# Fitting a nanobody to a helix and a sheet

How can one binder satisfy both greasy helical side chains and a sheet where aromatic rings lie among charged and polar groups? The first call for a close nonpolar fit, while polar groups need new partners when they lose their water. That is the problem posed by our target, a regulator of ribonuclease activity B domain-containing protein from Acidobacteriota.

The target sequence: MAEKKTLEDIISGHEARNASLRRVFLEKKVDLTEPRKIECHFWTWSPKDAAQLAESLKGRGFEILTQHPAAAAGDPARWNLEAAVRQSIELTMRPEFTDELVRLADSHGGLYDGWGTSV

The starting nanobody: QVQLQESGGGLVQAGGSLRLSCTASGRTSSINAMGWFRQAPGKEREFVATVILSIGLTDYADSVKGRFTISRDNAKNTVYLQMNSLKPEDTAVYYCAATRALSGRTGEYADYWGQGTQVTVSS

Here is the predicted structure of the unmutated complex.
């Protein structure tokens, strides 16, 4: 119980990082509205959970890019999942999108760990 | 794959400074952020600092804000952690870490890890 972040803490963290990114993107004149390939990153702690989360993401229109184990020596086993969707950076940074992915990942025993795209 | 190599650890008196380096090799174009974690004996690994390589945006754990500075040299695939005003509680093995996510501050998780470098701060 102690030391574990709540979902609200996790969501707030993503929102703070997105706000910082938005500021820099505006400074560098990155187009926030054009559709792009957005890669979303997830962690789970079993391959079964990764597979189930992947199926849920496909149902929401994501393309699954990678699923593989990834853990540092001595850490508990974990599974990386990367999924893509074509949408704008602006939509990706909306609180509703963040909330949906954080809660979806959590419902499968996983963690939404942010997004990437070419800029 | 990506390999991360840390250097710069050592023994220092409280109040002193150290600079850590981490150089990435291999498929480094897949990395969007690099950072540092640390682990004291008997404790869980904790986040220290991160920088997004393409844009230079940094973030820090509260316990090190104002004392530690992360920076990058993209031409050398290297990040640095300048550690000033060191305290005995900063004693730990410091691990370089790298992630593929652009927006992510993993806090506890990364795609690639170095082997670690020991920092010891004596009182």

Every structure and change in binding here is predicted, and none is measured. Numbering runs sequentially along each chain, with no antibody scheme. Each round mutates the best design so far, the parent, and is compared with it.

## The three loops across the site

What should we expect from changing the nanobody's serine 30 to lysine and isoleucine 55 to leucine together? Predicted binding improves, and this variant becomes the parent.

Position 30, in CDR1, holds no lasting contact either way. In CDR2, Ile55 rests against Val24 and Lys28 of the target helix; Leu55 keeps both and adds Phe25, while the binder's Ile52 gains target Leu21. Moving the branch away from the backbone may improve the fit, but we cannot separate the two mutations' effects.

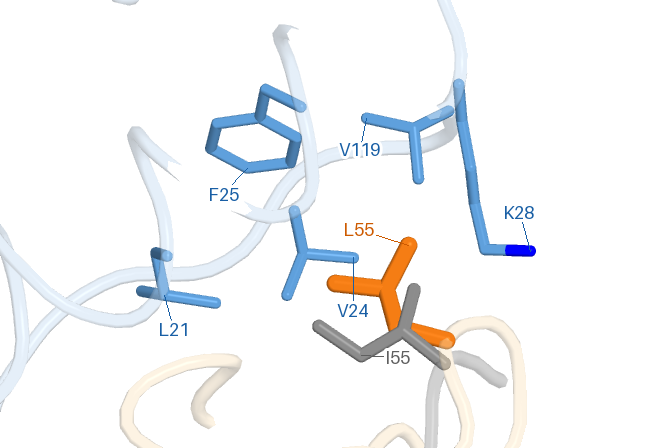
Isoleucine 55 to leucine beside target Val24, Phe25 and Lys28, with the old side chain gray, the new one orange and target residues blue. Throughout, dashed lines are the polar contacts of just the one model drawn; the description keeps to bonds found in a majority of the models.

Does changing arginine 100 to isoleucine, in CDR3, make a stronger binder? No, it is predicted to be far weaker, and the parent stays.

Arg100 hydrogen-bonds to target Asn80 and forms a salt bridge with Glu82, neither of which a hydrocarbon side chain can do. That loss is a plausible cause, but the variant cannot be placed reliably on the target, so its contacts are unknown.

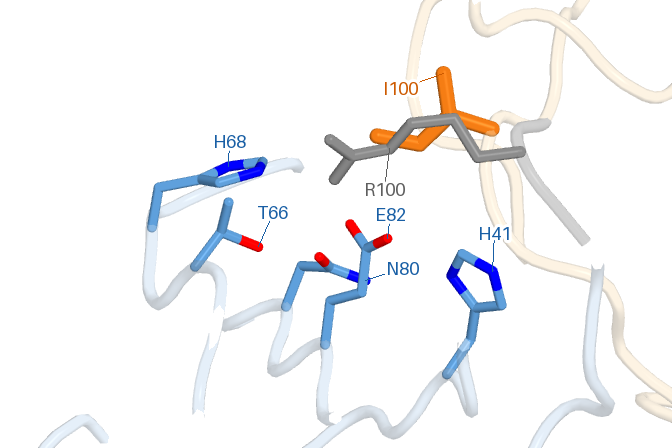
Arginine 100 to isoleucine, with the variant laid onto the parent's pose, near target His41, Asn80 and Glu82.

Might changing asparagine 32 to lysine, in CDR1, weaken binding? No, better binding is expected, and we keep the mutation.

Asn32 only grazes target Gly116 and Thr117, whereas Lys32 settles against Thr117, probably helped by its longer chain. Elsewhere, the backbone of binder Ala110 gains a hydrogen bond to target Arg78.

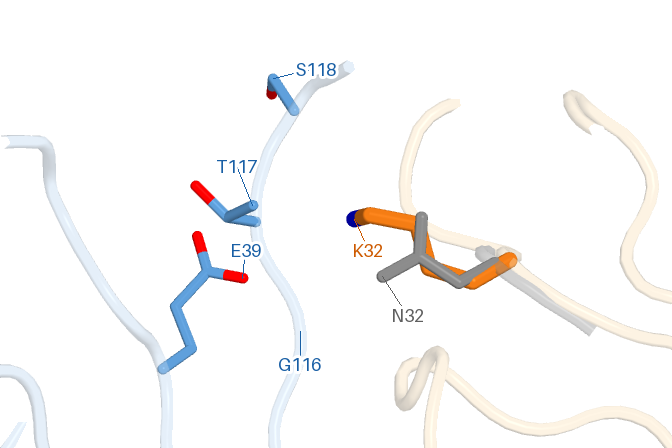
Asparagine 32 to lysine near target Glu39, Gly116 and Thr117.

## CDR3 along the sheet

True or false: changing aspartate 111 to glutamate leaves binding about equal? False; the variant is predicted to bind better and becomes the parent.

Asp111 hydrogen-bonds to target Asn80. Glu111 instead lies against both Asn80 and Trp43, and binder Arg100 gains a hydrogen bond to target Thr66. Since the charge is unchanged, the benefit probably comes from the reach of one extra methylene.

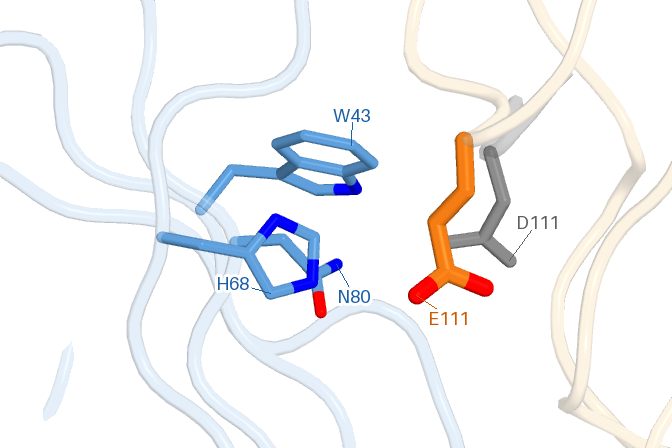
Aspartate 111 to glutamate near target Trp43, His68 and Asn80.

If we need a binder at least as good as the parent, does changing glycine 104 to proline clear that bar? Yes, it is predicted to match the parent, though a tie leaves glycine in place.

Gly104 brushes target Arg17, Asp113 and Gly114; Pro104 makes no persistent contact. The binder's Ser103 also loses packing and hydrogen bonds with target Trp115. Proline's stiffness might compensate, but the contacts alone do not explain the tie.

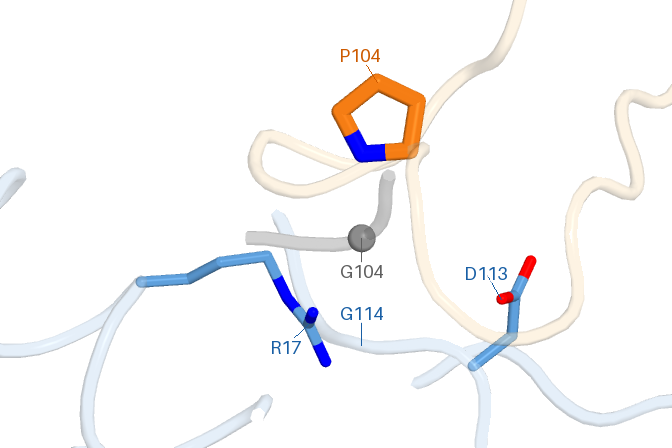
Glycine 104 to proline near target Arg17, Asp113 and Gly114.

What should changing arginine 100 to isoleucine do in the present parent? Predicted binding is impaired, so arginine stays.

This time we can inspect the contacts. Ile100 keeps the backbone hydrogen bond to target His41 and leans on that residue, but gives up the bonds to Thr66 and Asn80 and the bridge to Glu82. Binder Glu111 also slips off Asn80. A new salt bridge from binder Glu108 to target Lys5 apparently cannot replace this polar network.

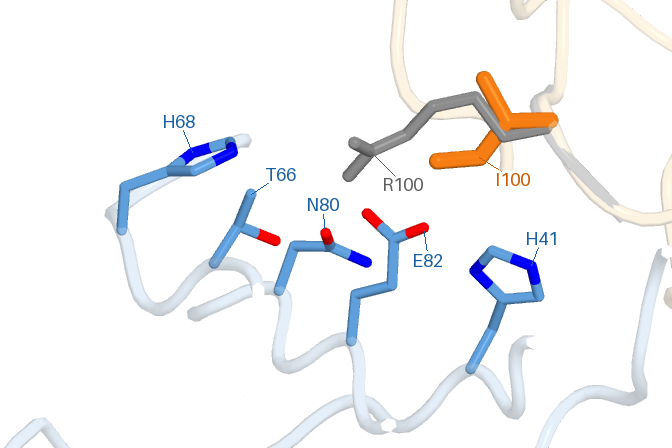
Arginine 100 to isoleucine among target His41, Thr66, Asn80 and Glu82.

## The helix and sheet flanks

Do we get a stronger binder by returning leucine 55 to isoleucine and glutamate 111 to aspartate? No, the prediction is weaker binding, and neither reversal is kept.

Position 55 retains target Val24 and Lys28 but loses Phe25 and Val119. Position 111 trades its packing against target Trp43 and Asn80 for a hydrogen bond to Asn80. Since Glu111 helps by itself, its removal could explain the decline, leaving leucine's contribution unsettled.

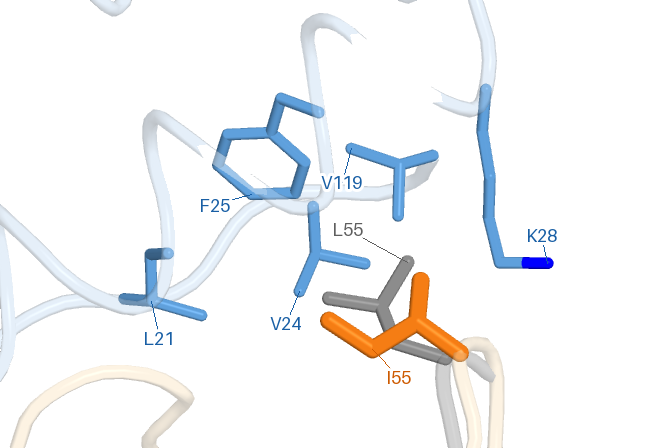
Leucine 55 to isoleucine near target Val24, Phe25, Lys28 and Val119.

## Around the target's Trp115 strand

Might changing alanine 101 to asparagine, in CDR3, give poorer binding? No, it is predicted to bind better, and we carry it forward.

Ala101 simply rests on target His41. Asn101 keeps that contact, adds Gly114, and hydrogen-bonds to Asp113 and to the backbones of Asp113 and Trp115. A compact amide seems well suited to these polar groups. Elsewhere, binder Leu102 swaps target Gly116 for Phe25, binder Glu108 pairs with target Lys5, and binder Leu57 leaves target Ser20 and Leu21.

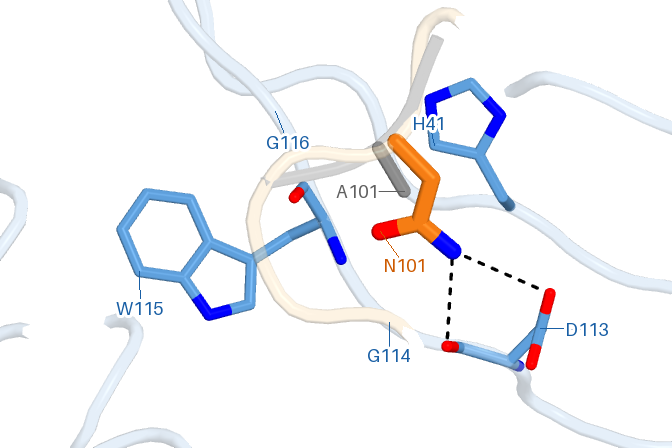
Alanine 101 to asparagine near target His41, Asp113, Gly114 and Trp115.

Suppose someone claims that changing asparagine 101 to tyrosine makes little difference: true or false? False; computed binding is far worse, and asparagine stays.

Tyr101 touches target Glu39, His41, Glu82 and Trp115 and hydrogen-bonds to Glu82, but asparagine's bonds to Asp113 and Trp115 disappear. Binder Arg100 also loses its hydrogen bonds to target His41 and Asn80, and binder Lys32 leaves target Thr117. The large ring seems to win its contacts at its neighbours' expense.

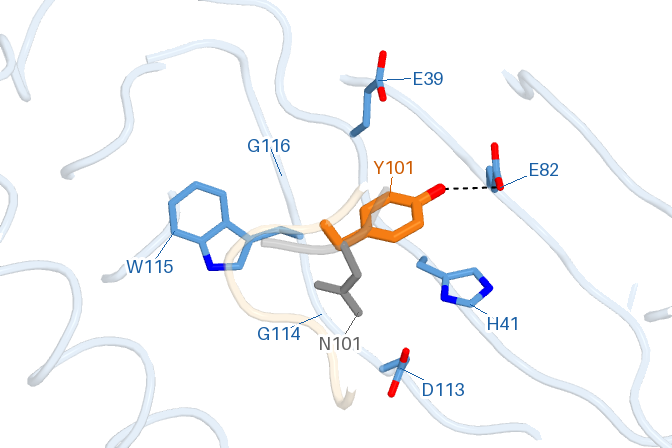
Asparagine 101 to tyrosine among target Glu39, His41, Glu82, Asp113 and Trp115.

Does changing leucine 102 to phenylalanine, also in CDR3, at least match the parent? Yes, it is predicted to surpass it, and the variant takes over.

Both residues touch target Leu21 and Trp115 and pair backbone to backbone with Trp115. Phe102 gives up Phe25 but adds Gly116 and Thr117, suggesting that a flat ring covers this surface better. Binder Lys30 now bridges to target Glu82, and binder Leu57 regains Ser20 and Leu21 on the helix. Together these gains apparently outweigh hydrogen bonds lost between the target backbone and binder Asn101 and Ser103.

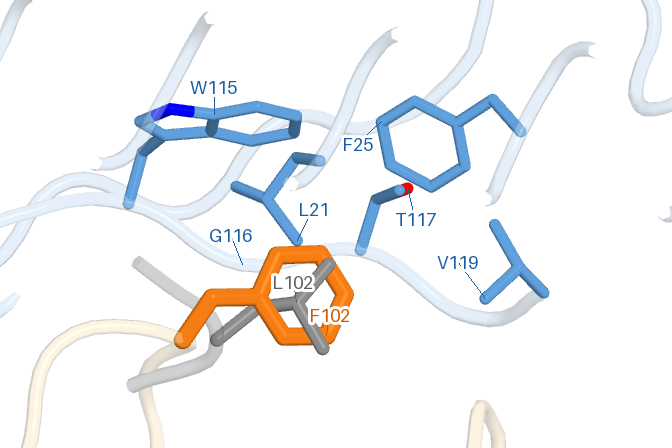
Leucine 102 to phenylalanine near target Leu21, Phe25, Trp115, Gly116 and Thr117.

## The returning arm of CDR3

What do you expect from changing alanine 110 to serine? Predicted binding is comparable, and we keep alanine.

Either residue hydrogen-bonds to target Arg78 through its backbone, so the added hydroxyl appears to offer nothing.

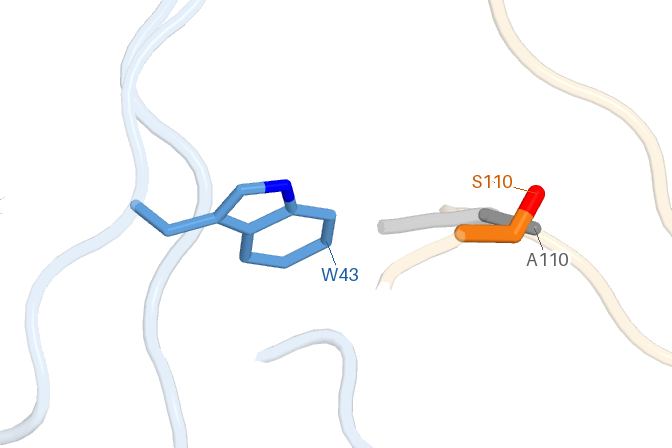
Alanine 110 to serine near target Trp43.

Is binding stronger after changing arginine 105 to serine? No, it is modelled as about the same, and the parent stands.

Neither residue holds a contact with the target, which probably explains why losing a long, charged side chain matters so little.

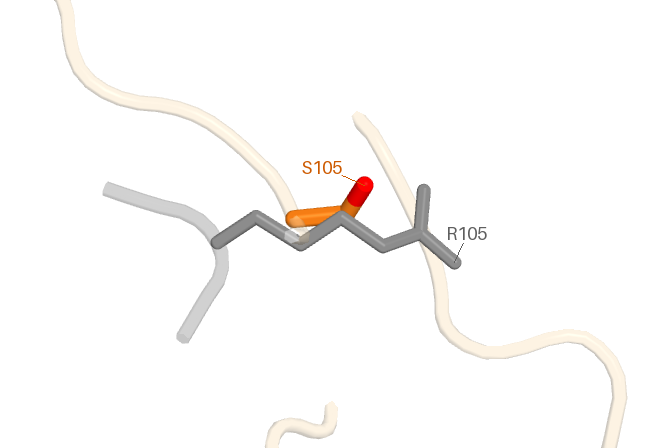
Arginine 105 to serine, with no target residue close enough to be drawn.

Might reversing a charge, glutamate 108 to arginine, weaken binding? No, similar binding is expected, and glutamate stays.

Glu108 has no regular partner in this parent, and Arg108 only skims target Arg78. Binder Ile52 and Phe102 pick up contacts with target Arg17, and binder Glu111 hydrogen-bonds to target His41, but the bridge from binder Lys30 to target Glu82 goes. These shifts may cancel.

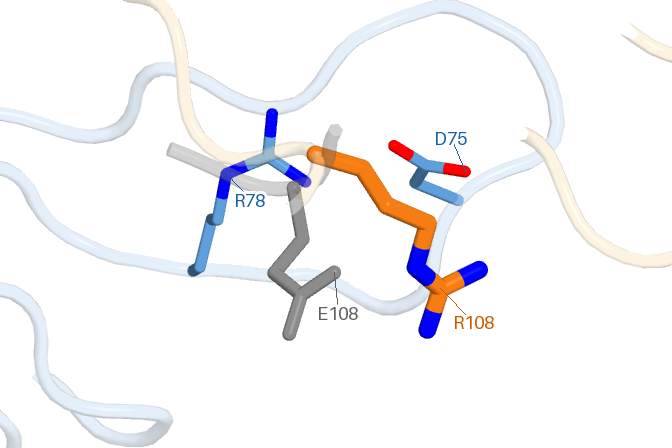
Glutamate 108 to arginine near target Asp75 and Arg78.

## CDR2 on the helix, CDR3 on the sheet

True or false: changing isoleucine 52 to phenylalanine together with alanine 110 to serine leaves binding about equal? False; predicted binding is far worse, and both are dropped.

Ile52, in CDR2, lightly touches target Arg17 and Leu21, while Phe52 presses on Leu21. Position 110 loses its backbone bond to target Arg78, merely brushing it, Trp43 and Ala70. Binder Lys32 loses a salt bridge to target Glu39, and binder Leu55 leaves target Val119. Serine alone is neutral, so suspicion falls on phenylalanine or the combination.

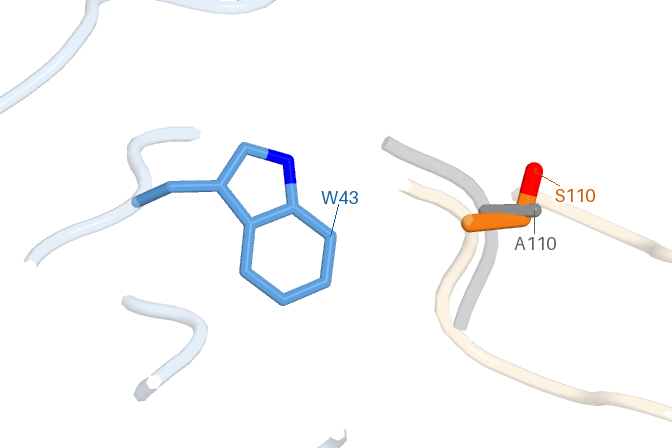
Alanine 110 to serine, one of this round's two mutations, near target Trp43.

Does changing leucine 57 to serine, in CDR2, give a binder at least as good as the parent? No, it is predicted to fall short, and leucine stays.

Leu57 covers Ser20, Leu21 and Val24 on the target helix; Ser57 reaches only Val24. The lost nonpolar cover probably matters more than the gains elsewhere, where binder Phe102 meets target Phe25 and binder Thr106 engages target Arg17 and Asp113.

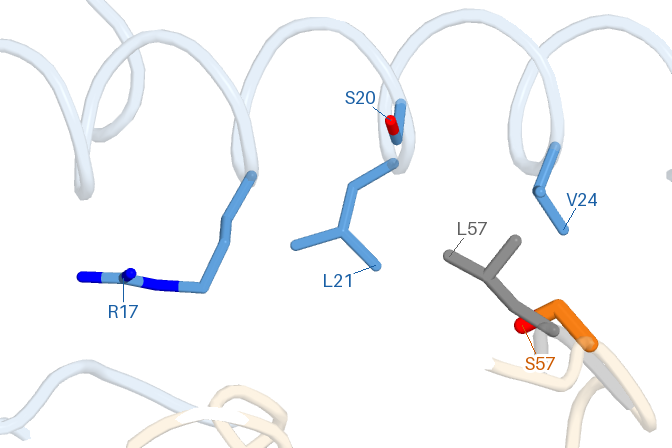
Leucine 57 to serine near target Ser20, Leu21 and Val24.

What should changing isoleucine 52 to phenylalanine do alone? Predicted binding is severely impaired, and the parent remains.

Again, light contact with target Arg17 and Leu21 becomes packing against Leu21, and binder Lys32 loses its bridge to target Glu39, although binder Phe102 gains target Phe25. So this mutation suffices for a large loss. The ring may displace neighbouring loops, but the contacts only partly explain such a drop.

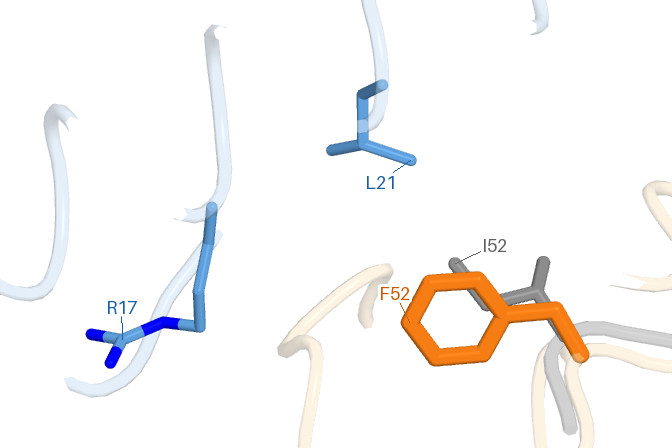
Isoleucine 52 to phenylalanine near target Arg17 and Leu21.

Does changing asparagine 101 to histidine strengthen binding? No, it is predicted to bind about as well, and we keep asparagine.

His101 preserves the contacts with target His41, Gly114 and Trp115 and the hydrogen bond to Asp113, against which it also rests. Unlike tyrosine, this smaller polar ring seems able to do the amide's job.

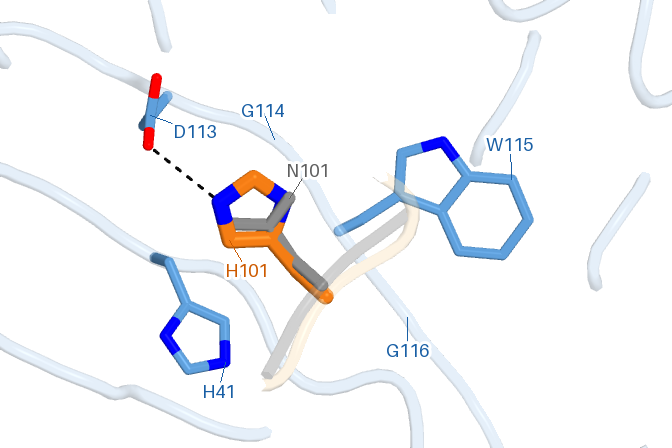
Asparagine 101 to histidine near target His41, Asp113, Gly114 and Trp115.

## The whole interface

The best design carries serine 30 to lysine, asparagine 32 to lysine, isoleucine 55 to leucine, alanine 101 to asparagine, leucine 102 to phenylalanine and aspartate 111 to glutamate. It is predicted to bind far better than the start, with a confidently modelled interface.

Its sequence: QVQLQESGGGLVQAGGSLRLSCTASGRTSKIKAMGWFRQAPGKEREFVATVILSLGLTDYADSVKGRFTISRDNAKNTVYLQMNSLKPEDTAVYYCAATRNFSGRTGEYAEYWGQGTQVTVSS

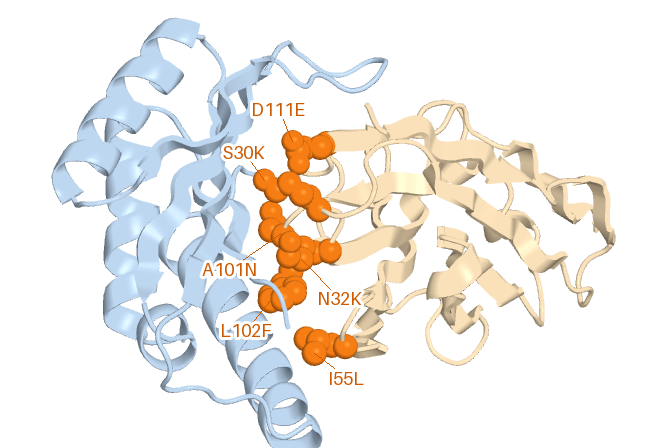
The whole final complex, with the target pale blue, the binder pale orange and side chains that differ from the start as orange spheres.

So what does this target want? On the sheet, the predictions favor a binder with arginine at 100 for target Thr66, Asn80 and Glu82, and a modestly sized hydrogen-bonding residue at 101, asparagine or histidine, for target Asp113. They favor phenylalanine at 102 over the target's Trp115 strand, glutamate at 111 reaching target Trp43, and lysine at 32 beside target Glu39 and Thr117.

On the helix, they favor nonpolar cover from binder Leu57. The binder's Leu55 and Lys30 help as a pair, their separate worth unknown. Its Arg45, Tyr109 and Trp113 also make contacts but go untested, while the single mutations tried at 104, 105, 108 and 110 change little.

The predictions disfavor swapping the binder's Arg100 for a hydrophobe like isoleucine, shrinking Leu57 to serine, or placing phenylalanine at 52 or tyrosine at 101. Those last two rings gain contacts while neighbouring residues lose theirs, so judge each side chain by its effect on the whole interface.